Q: The target is malate dehydrogenase from Aureobasidium, possibly a single domain of it: MTLALPTPSTTSKQNSVPLNGLPDPGALSLKYITLGVGTQNYSCSAAGAIPTSIGAVADLYDASMLMSPSKLSLIPSFAAVAYSTHTWFDLPTLGHHWFSAAGVPTFDLEGKGFLSAKKVSGVPAPSGCIASSIDWLFLEDDGRGVSRNVQAVYRVETAGGNPPATCSKAGVVKVPYAAEYWFYG

The starting design is a 64-residue minibinder: QKFSPDEVEFIRFIFNRRRKRPDVTDFERRIIEKALELLETYENNAEKFLKELEKLSKEEEEER

Predicted complex (target, then binder):
């Protein structure tokens, strides 16, 4: 029987988020790894207009107990393509991600944590199976005093989510995306 | 590009887990079985698998 001791400390060498030029998590410890599946939403003022980002709305599935998510770099591509049938993903739900009315990236991990965040850094997604994918990001607590148990999150291994170059009509455009969200605290 | 062995096992695991649930419909089971066949056929070509899966997902959406 394997010992039940936790992994000593998270380092960049083991179970570490793929940084791809993003800042190191420093003294923070890895808490949760999730698969986020949802949409990036954009506001269009008229046909021909440039879409304006509203933000993401996503379900967060807990994948950390099943496999090492760092070895699952193509899983978000799979999830984004299968968005309309994401109920096929029989994975434990951990929480939700959305943007507040004030544009604040928000992560509710239910009883496991809450993060009200601000973007610190972003880098282009590396090449992948989906030709156009949103940036990888590092976000940290926004200082409003409402975050619990988690203090930072990486959005990595992104798939899809970029807007059309121009709007086809007025309204909201919802673009399927998926990503790994690695939470540190 | 191709899926790693871990990725193939992950996808197969979640498909099989859903397929074996008592509440799965015959329609859902059939669609999942087709998806598993696609995975077996294209595990060495992730781009082709994803393209075929997208077609299958759209057919499933249209029949709902």
């Amino acid at each position: 029987m394997t010992l039940a001791l936790p992994t000593p400390s998270t380092t960049s060498k083991q179970n570490s988020v793929p940084l791809n030029g993003l800042p190191d998590p420093g003294a923070l410890s890895l808490k949760y790894i999730t698969l986020g599946v949802g949409t990036q939403n954009y506001s269009c003022s008229a046909a021909g207009a440039i879409p304006t980002s509203i933000g993401a709305v996503a379900d967060l599935y807990d994948a950390s107990m099943l496999m090492s998510p760092s070895k699952l770099s193509l899983i978000p591509s799979f999830a984004a393509v299968a968005y309309s049938t994401h109920t096929w993903f029989d994975l434990p739900t951990l929480g939700h991600h959305w943007f507040s009315a004030a544009g604040v990236p928000t992560f509710d991990l239910e009883g496991k944590g809450f993060l009200s965040a601000k973007k610190v850094s972003g880098v282009p997604a590396p090449s992948g199976c989906i030709a156009s994918s949103i940036d990888w990001l590092f976000l940290e607590d926004d200082g409003r005093g409402v975050s619990r148990n988690v203090q930072a999150v990486y959005r990595v291994e992104t798939a899809g989510g970029n807007p059309p170059a121009t709007c086809s009509k007025a309204g909201v455009v919802k673009v399927p995306y998926a990503a790994e969200y690695w939470f540190y605290g | 590009q191709k899926f790693s062995p871990d990725e193939v096992e992950f996808i197969r695991f979640i498909f099989n887990r859903r397929r074996k649930r008592p509440d799965v419909t015959d329609f859902e089971r059939r669609i999942i079985e087709k998806a598993l066949e696609l995975l077996e056929t294209y595990e060495n070509n992730a781009e082709k698998f994803l393209k075929e899966l997208e077609k299958l997902s759209k057919e499933e959406e249209e029949e709902r």

How does it sit?

A: The binder's first helix lays Phe10, Ile11, Ile14 and Phe15 across a hydrophobic patch that includes target Ile75, Phe78, Trp88 and Leu91. At one end, binder Glu7 hydrogen-bonds to the target's backbone; at the other, binder Arg17 and Arg21 form salt bridges with target Asp90. The binder's third helix adds Leu50 and Leu53 against target Phe78 and Val81. Every structure and outcome here is a computed prediction, not a laboratory measurement.

Q: What does the binder make of lysine in place of Arg21 and alanine in place of Phe27?

A: This step is predicted to boost binding, so it becomes the incumbent, the design that further swaps build on and are compared with. Binder Lys21, in a loop, still touches target Asp90, but both salt bridges go. Position 27, in the second helix, has no lasting contact either way. The contacts don't explain the gain.

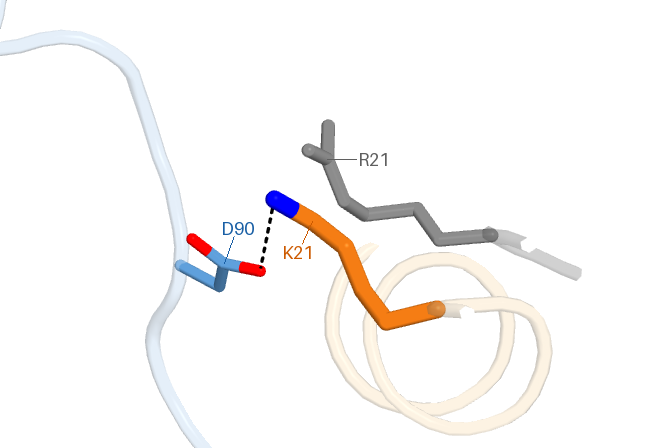
Lysine in place of Arg21 near target Asp90, with the old side chain gray, the new one orange and the target blue. In every panel, a dashed line is a polar contact in that particular model; the description keeps to bonds found in a majority of the models.

Q: And leucine in place of Phe10, with arginine in place of Lys21?

A: The modelled interaction gets weaker. Arginine restores a salt bridge to target Asp90, and leucine still meets target Ile75. The smaller side chain may fill the patch less well, but either swap could be responsible.

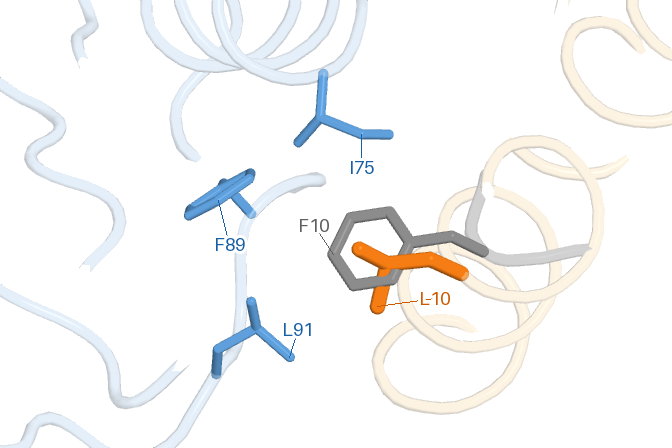
Leucine in place of Phe10, with target Ile75, Phe89 and Leu91.

Q: What about methionine in place of Gln1, aspartate in place of Glu7, tyrosine in place of Arg17 and histidine in place of Glu54?

A: That comes out far behind in the prediction. Aspartate, one carbon shorter than glutamate, loses the backbone hydrogen bonds to target Ser73 and Leu74, and tyrosine loses the one to target Asp90. Methionine reaches target Gly128 and Cys129, while histidine stays peripheral. The lost bonds plausibly outweigh the added packing.

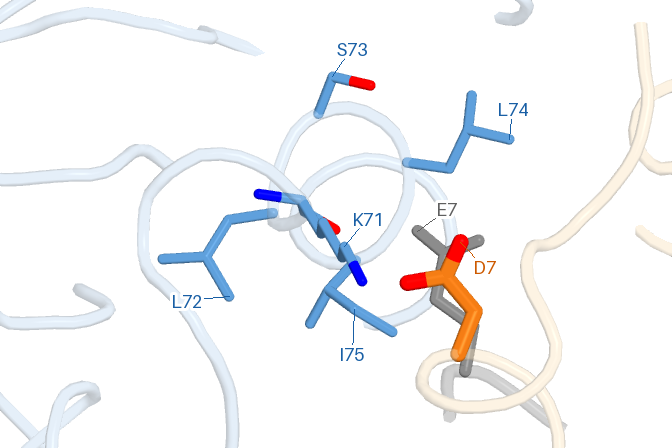
Aspartate in place of Glu7, with target Lys71 through Ile75.

Q: Aspartate in place of Glu7, with methionine in place of Phe10?

A: It is a much poorer predicted binder. Aspartate keeps the hydrogen bond to target Leu74 but loses target Lys71, Ser73 and Ile75. Methionine touches target Leu66 as well as Ile75, though a flexible chain may substitute poorly for a flat ring.

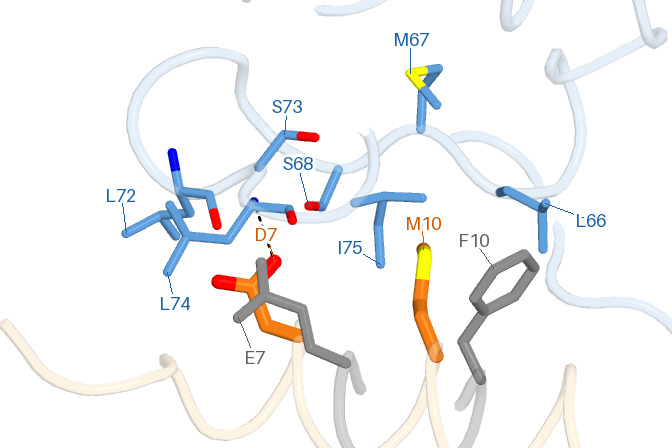
Aspartate in place of Glu7 and methionine in place of Phe10, with target Leu66, Leu74 and Ile75.

Q: Glycine in place of Phe10 and valine in place of Ala46?

A: The pair is predicted to diminish binding sharply. Valine, in the third helix, makes fuller contact with target Leu74 and Cys129. Glycine gives up the packing against target Ile75 and may also loosen the first helix.

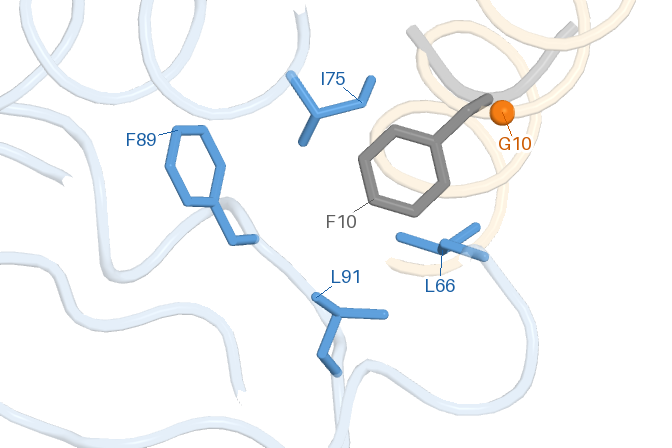
Glycine in place of Phe10, with target Leu66 and Ile75.

Q: What comes of tryptophan in place of Phe3, alanine in place of Ser4, aspartate in place of Glu28 and phenylalanine in place of Ala46?

A: By the model, it is far less likely to bind. In the binder's opening loop, tryptophan only grazes target Leu74, and alanine loses serine's hydrogen bond to the backbone of target Lys71. Position 28 stays uninvolved. The new phenylalanine reaches target Ser77 and Phe78, so added contact alone is no guarantee.

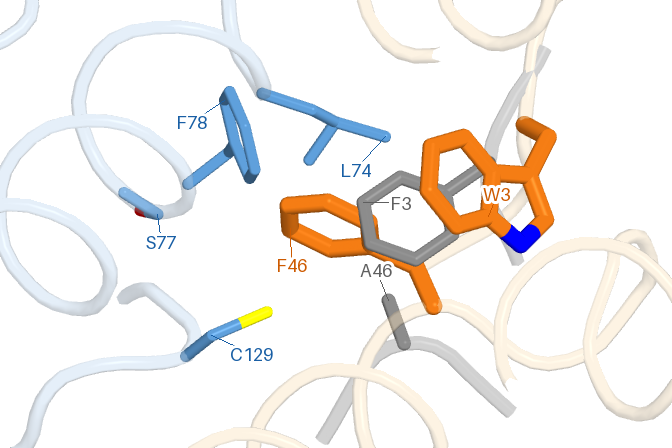
Phenylalanine in place of Ala46 and tryptophan in place of Phe3, with target Leu74, Ser77, Phe78 and Cys129.

Q: Aspartate in place of both Glu7 and Glu54, with glycine in place of both Ala46 and Leu53?

A: The modelled interaction gets much weaker, and no reliable arrangement emerges. Losing leucine's packing on target Phe78 and Val81, shortening binder Glu7 and putting glycines in a helix could all contribute.

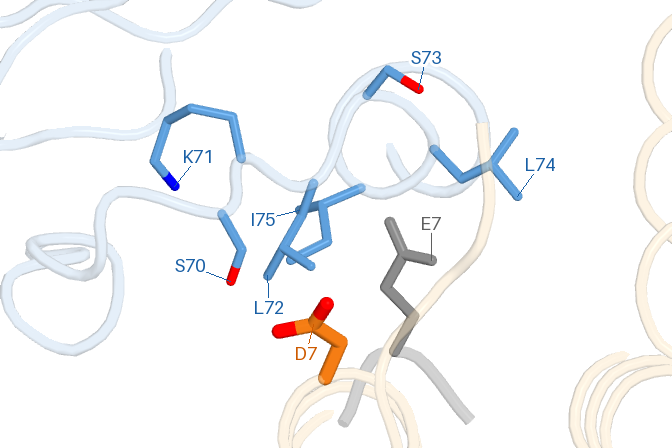
Aspartate in place of Glu7, with target Ser70 through Ile75.

Q: Glutamine in place of Phe10 and alanine in place of Arg64?

A: Together they are predicted to diminish binding greatly. Polar glutamine leaves target Ile75 for Leu66, and alanine drops the binder tail's faint contact with target Ser84 and Thr85. Losing the ring seems the likelier cause.

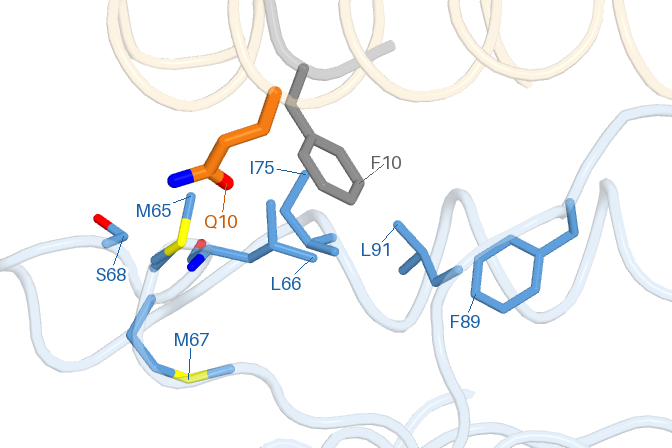
Glutamine in place of Phe10, with target Leu66, Ile75 and Leu91.

Q: Tyrosine in place of Ser4 and aspartate in place of Phe15?

A: This falls far behind in the prediction, with the binder's position uncertain. In the incumbent, Phe15 rests on target Phe78, where burying a charge is probably costly. Serine's hydrogen bond to target Lys71 may go too.

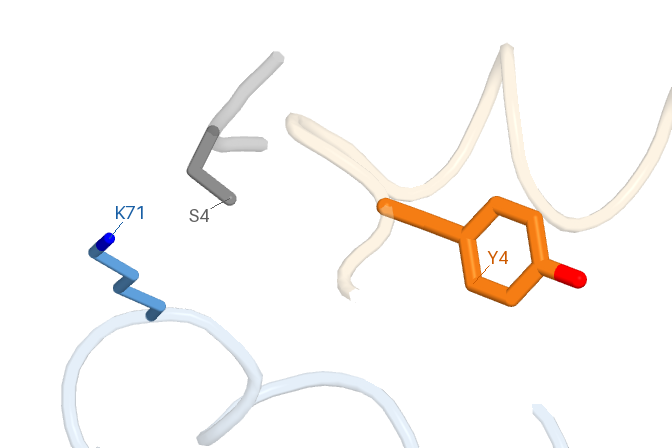
Tyrosine in place of Ser4, overlaid on the incumbent's pose near target Lys71.

Q: Arginine in place of both Glu7 and Lys21?

A: This is a far poorer predicted binder, without a dependable placement. Glutamate can accept hydrogen bonds from the backbone at target Ser73 and Leu74; arginine's side chain, a donor, presumably cannot stand in.

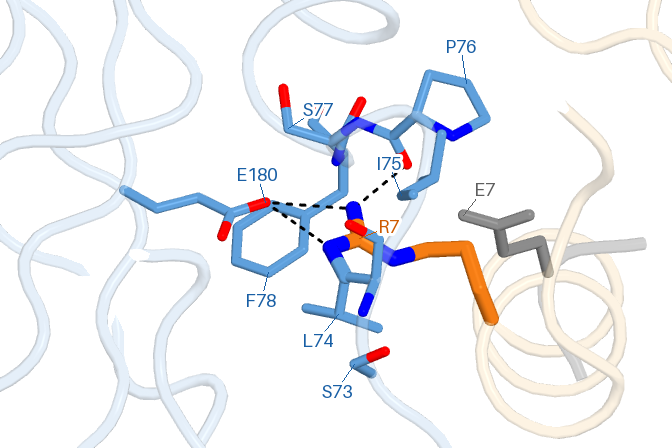
Arginine in place of Glu7, with target Ser73 through Phe78.

Q: Arginine in place of Ile32 and leucine in place of Ala46?

A: The modelled interaction gets far weaker. Position 32 holds no lasting contact either way, while leucine presses on target Leu74 and Cys129. The binder shifts and its Leu50 loses target Cys129, which suggests crowding.

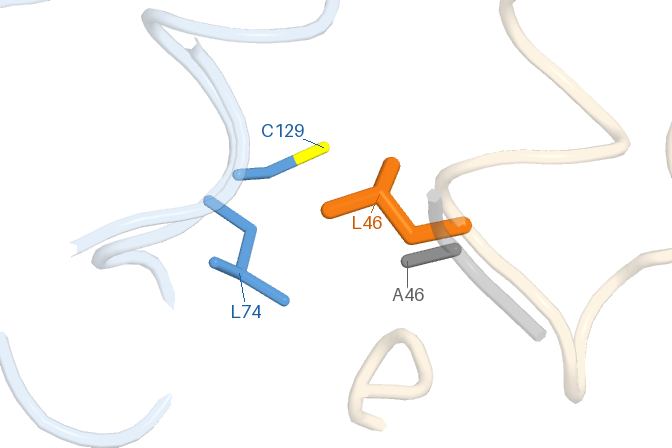
Leucine in place of Ala46, with target Leu74 and Cys129.

Q: Leucine in place of Glu7, arginine in place of Lys21, tryptophan in place of Glu47 and tyrosine in place of Ser57?

A: The model finds this much less likely to bind and cannot settle where it sits. Leucine cannot make glutamate's hydrogen bonds, and the large rings replace residues that only skim the target, so several causes are possible.

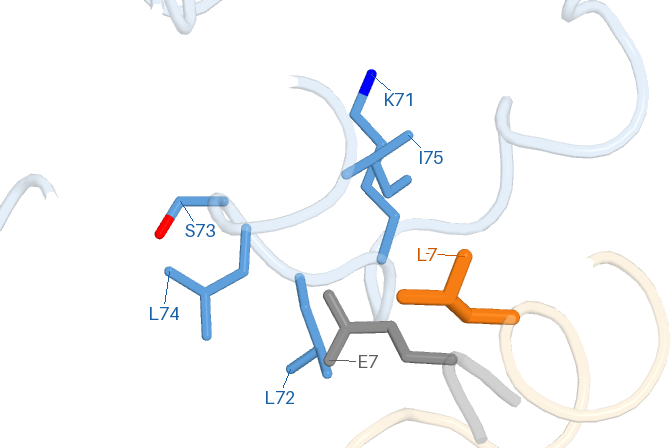
Leucine in place of Glu7, with target Lys71 through Ile75.

Q: Tyrosine in place of Phe13 and leucine in place of Ser57?

A: This step comes out ahead in the prediction and becomes the incumbent. Leucine settles against target Ala82 and Thr85, which serine only brushes, perhaps filling a gap. Tyrosine's light contact moves from target Leu91 to Asp90. Binder Arg17 regains its salt bridge, and binder Arg18 and Glu28 meet target Trp88. Neither swap can be credited alone.

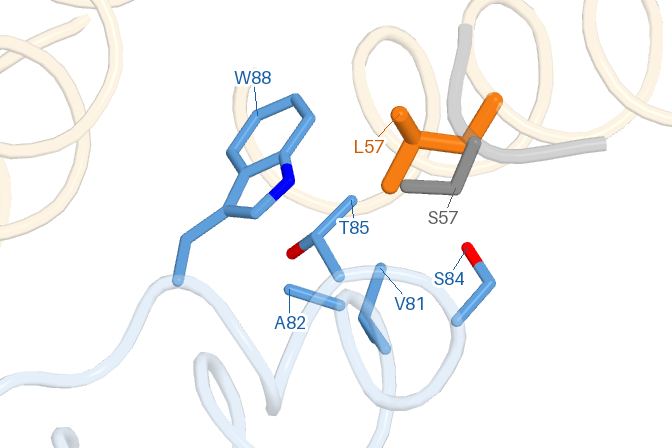
Leucine in place of Ser57, with target Val81, Ala82 and Thr85.

Q: Aspartate in place of Glu7, leucine in place of Phe10, glutamate in place of Lys20 and alanine in place of Glu47?

A: These are predicted to diminish binding. Aspartate loses the backbone hydrogen bonds, leucine misses target Leu91, and alanine nearly lets go of target Cys129. Shorter reach is a plausible common cause.

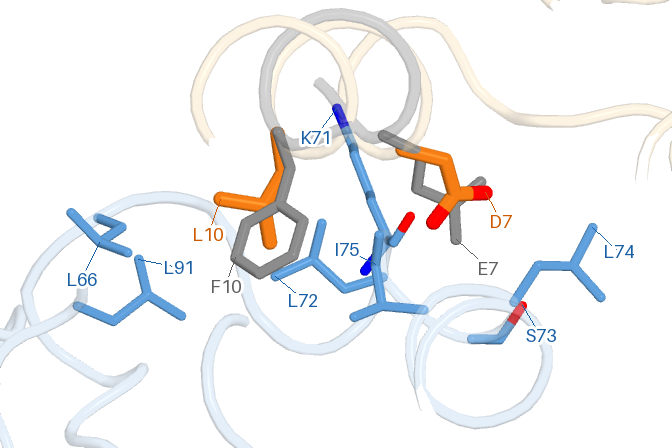
Aspartate in place of Glu7 and leucine in place of Phe10, with target Ser73, Leu74 and Leu91.

Q: Histidine in place of Gln1, glutamate in place of Lys20, aspartate in place of Asn45 and tyrosine in place of Glu60?

A: The result is a better predicted binder and the new incumbent. Position 1 moves from target Leu74 to Gly128 and Cys129. Tyrosine, in the third helix, lies against target Trp88, where glutamate has no lasting contact. Positions 20 and 45 stay off the interface. The aromatic pairing may help, but no step isolates it.

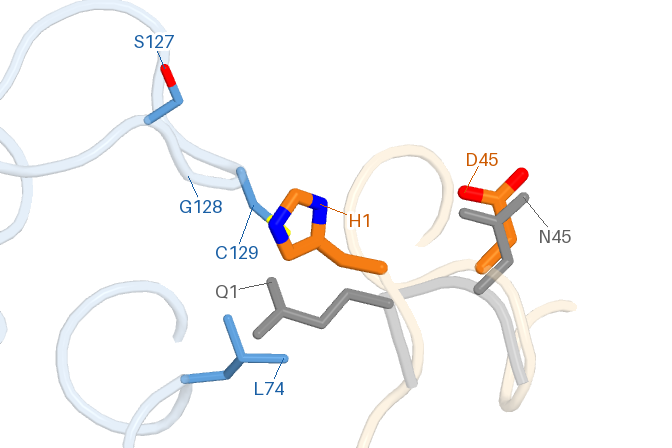
Histidine in place of Gln1 and aspartate in place of Asn45, with target Leu74, Gly128 and Cys129.

Q: Leucine in place of Glu28 and glutamine in place of Leu50?

A: That comes out far behind in the prediction. Leucine keeps contact with target Trp88 but forfeits the hydrogen bond. Glutamine abandons target Ser77, Phe78, Val81 and Cys129 for Ile130, perhaps because an amide suits that largely nonpolar site poorly.

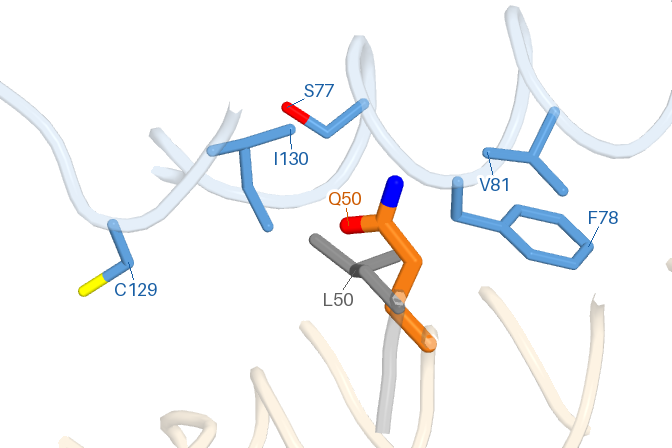
Glutamine in place of Leu50, with target Phe78, Val81, Cys129 and Ile130.

Q: Which design is best overall?

A: The incumbent, carrying His1, Tyr13, Glu20, Lys21, Ala27, Asp45, Leu57 and Tyr60, is a far better predicted binder than the start: HKFSPDEVEFIRYIFNRRREKPDVTDAERRIIEKALELLETYENDAEKFLKELEKLLKEYEEER

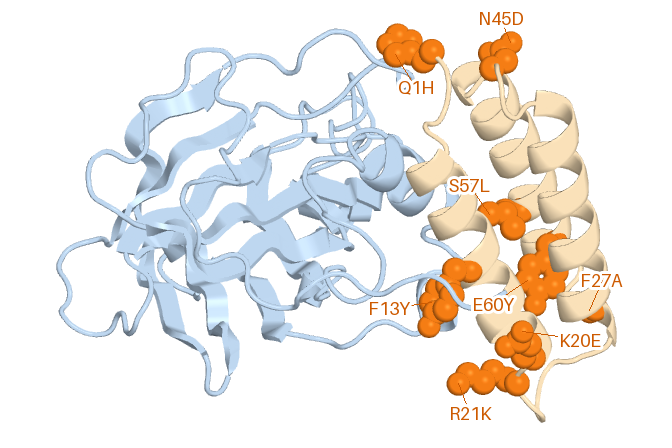
The final complex, with the target pale blue, the binder pale orange and the changed side chains as orange spheres.

Q: What does this target want from a binder?

A: The predictions favor a hydrophobic face of binder Phe10, Ile11, Ile14, Phe15, Leu50 and Leu53 over target Ile75, Phe78, Val81 and Leu91, with binder Glu7 reaching the backbone of target Ser73 and Leu74. At the rim they favor positive side chains near target Asp90, leucine at binder position 57, and tyrosine and glutamate beside target Trp88. They disfavor replacing binder Glu7 or Phe10, putting polar residues or glycine in the hydrophobic face, and enlarging binder Ala46. Because the swaps come in groups, each of these preferences is an inference.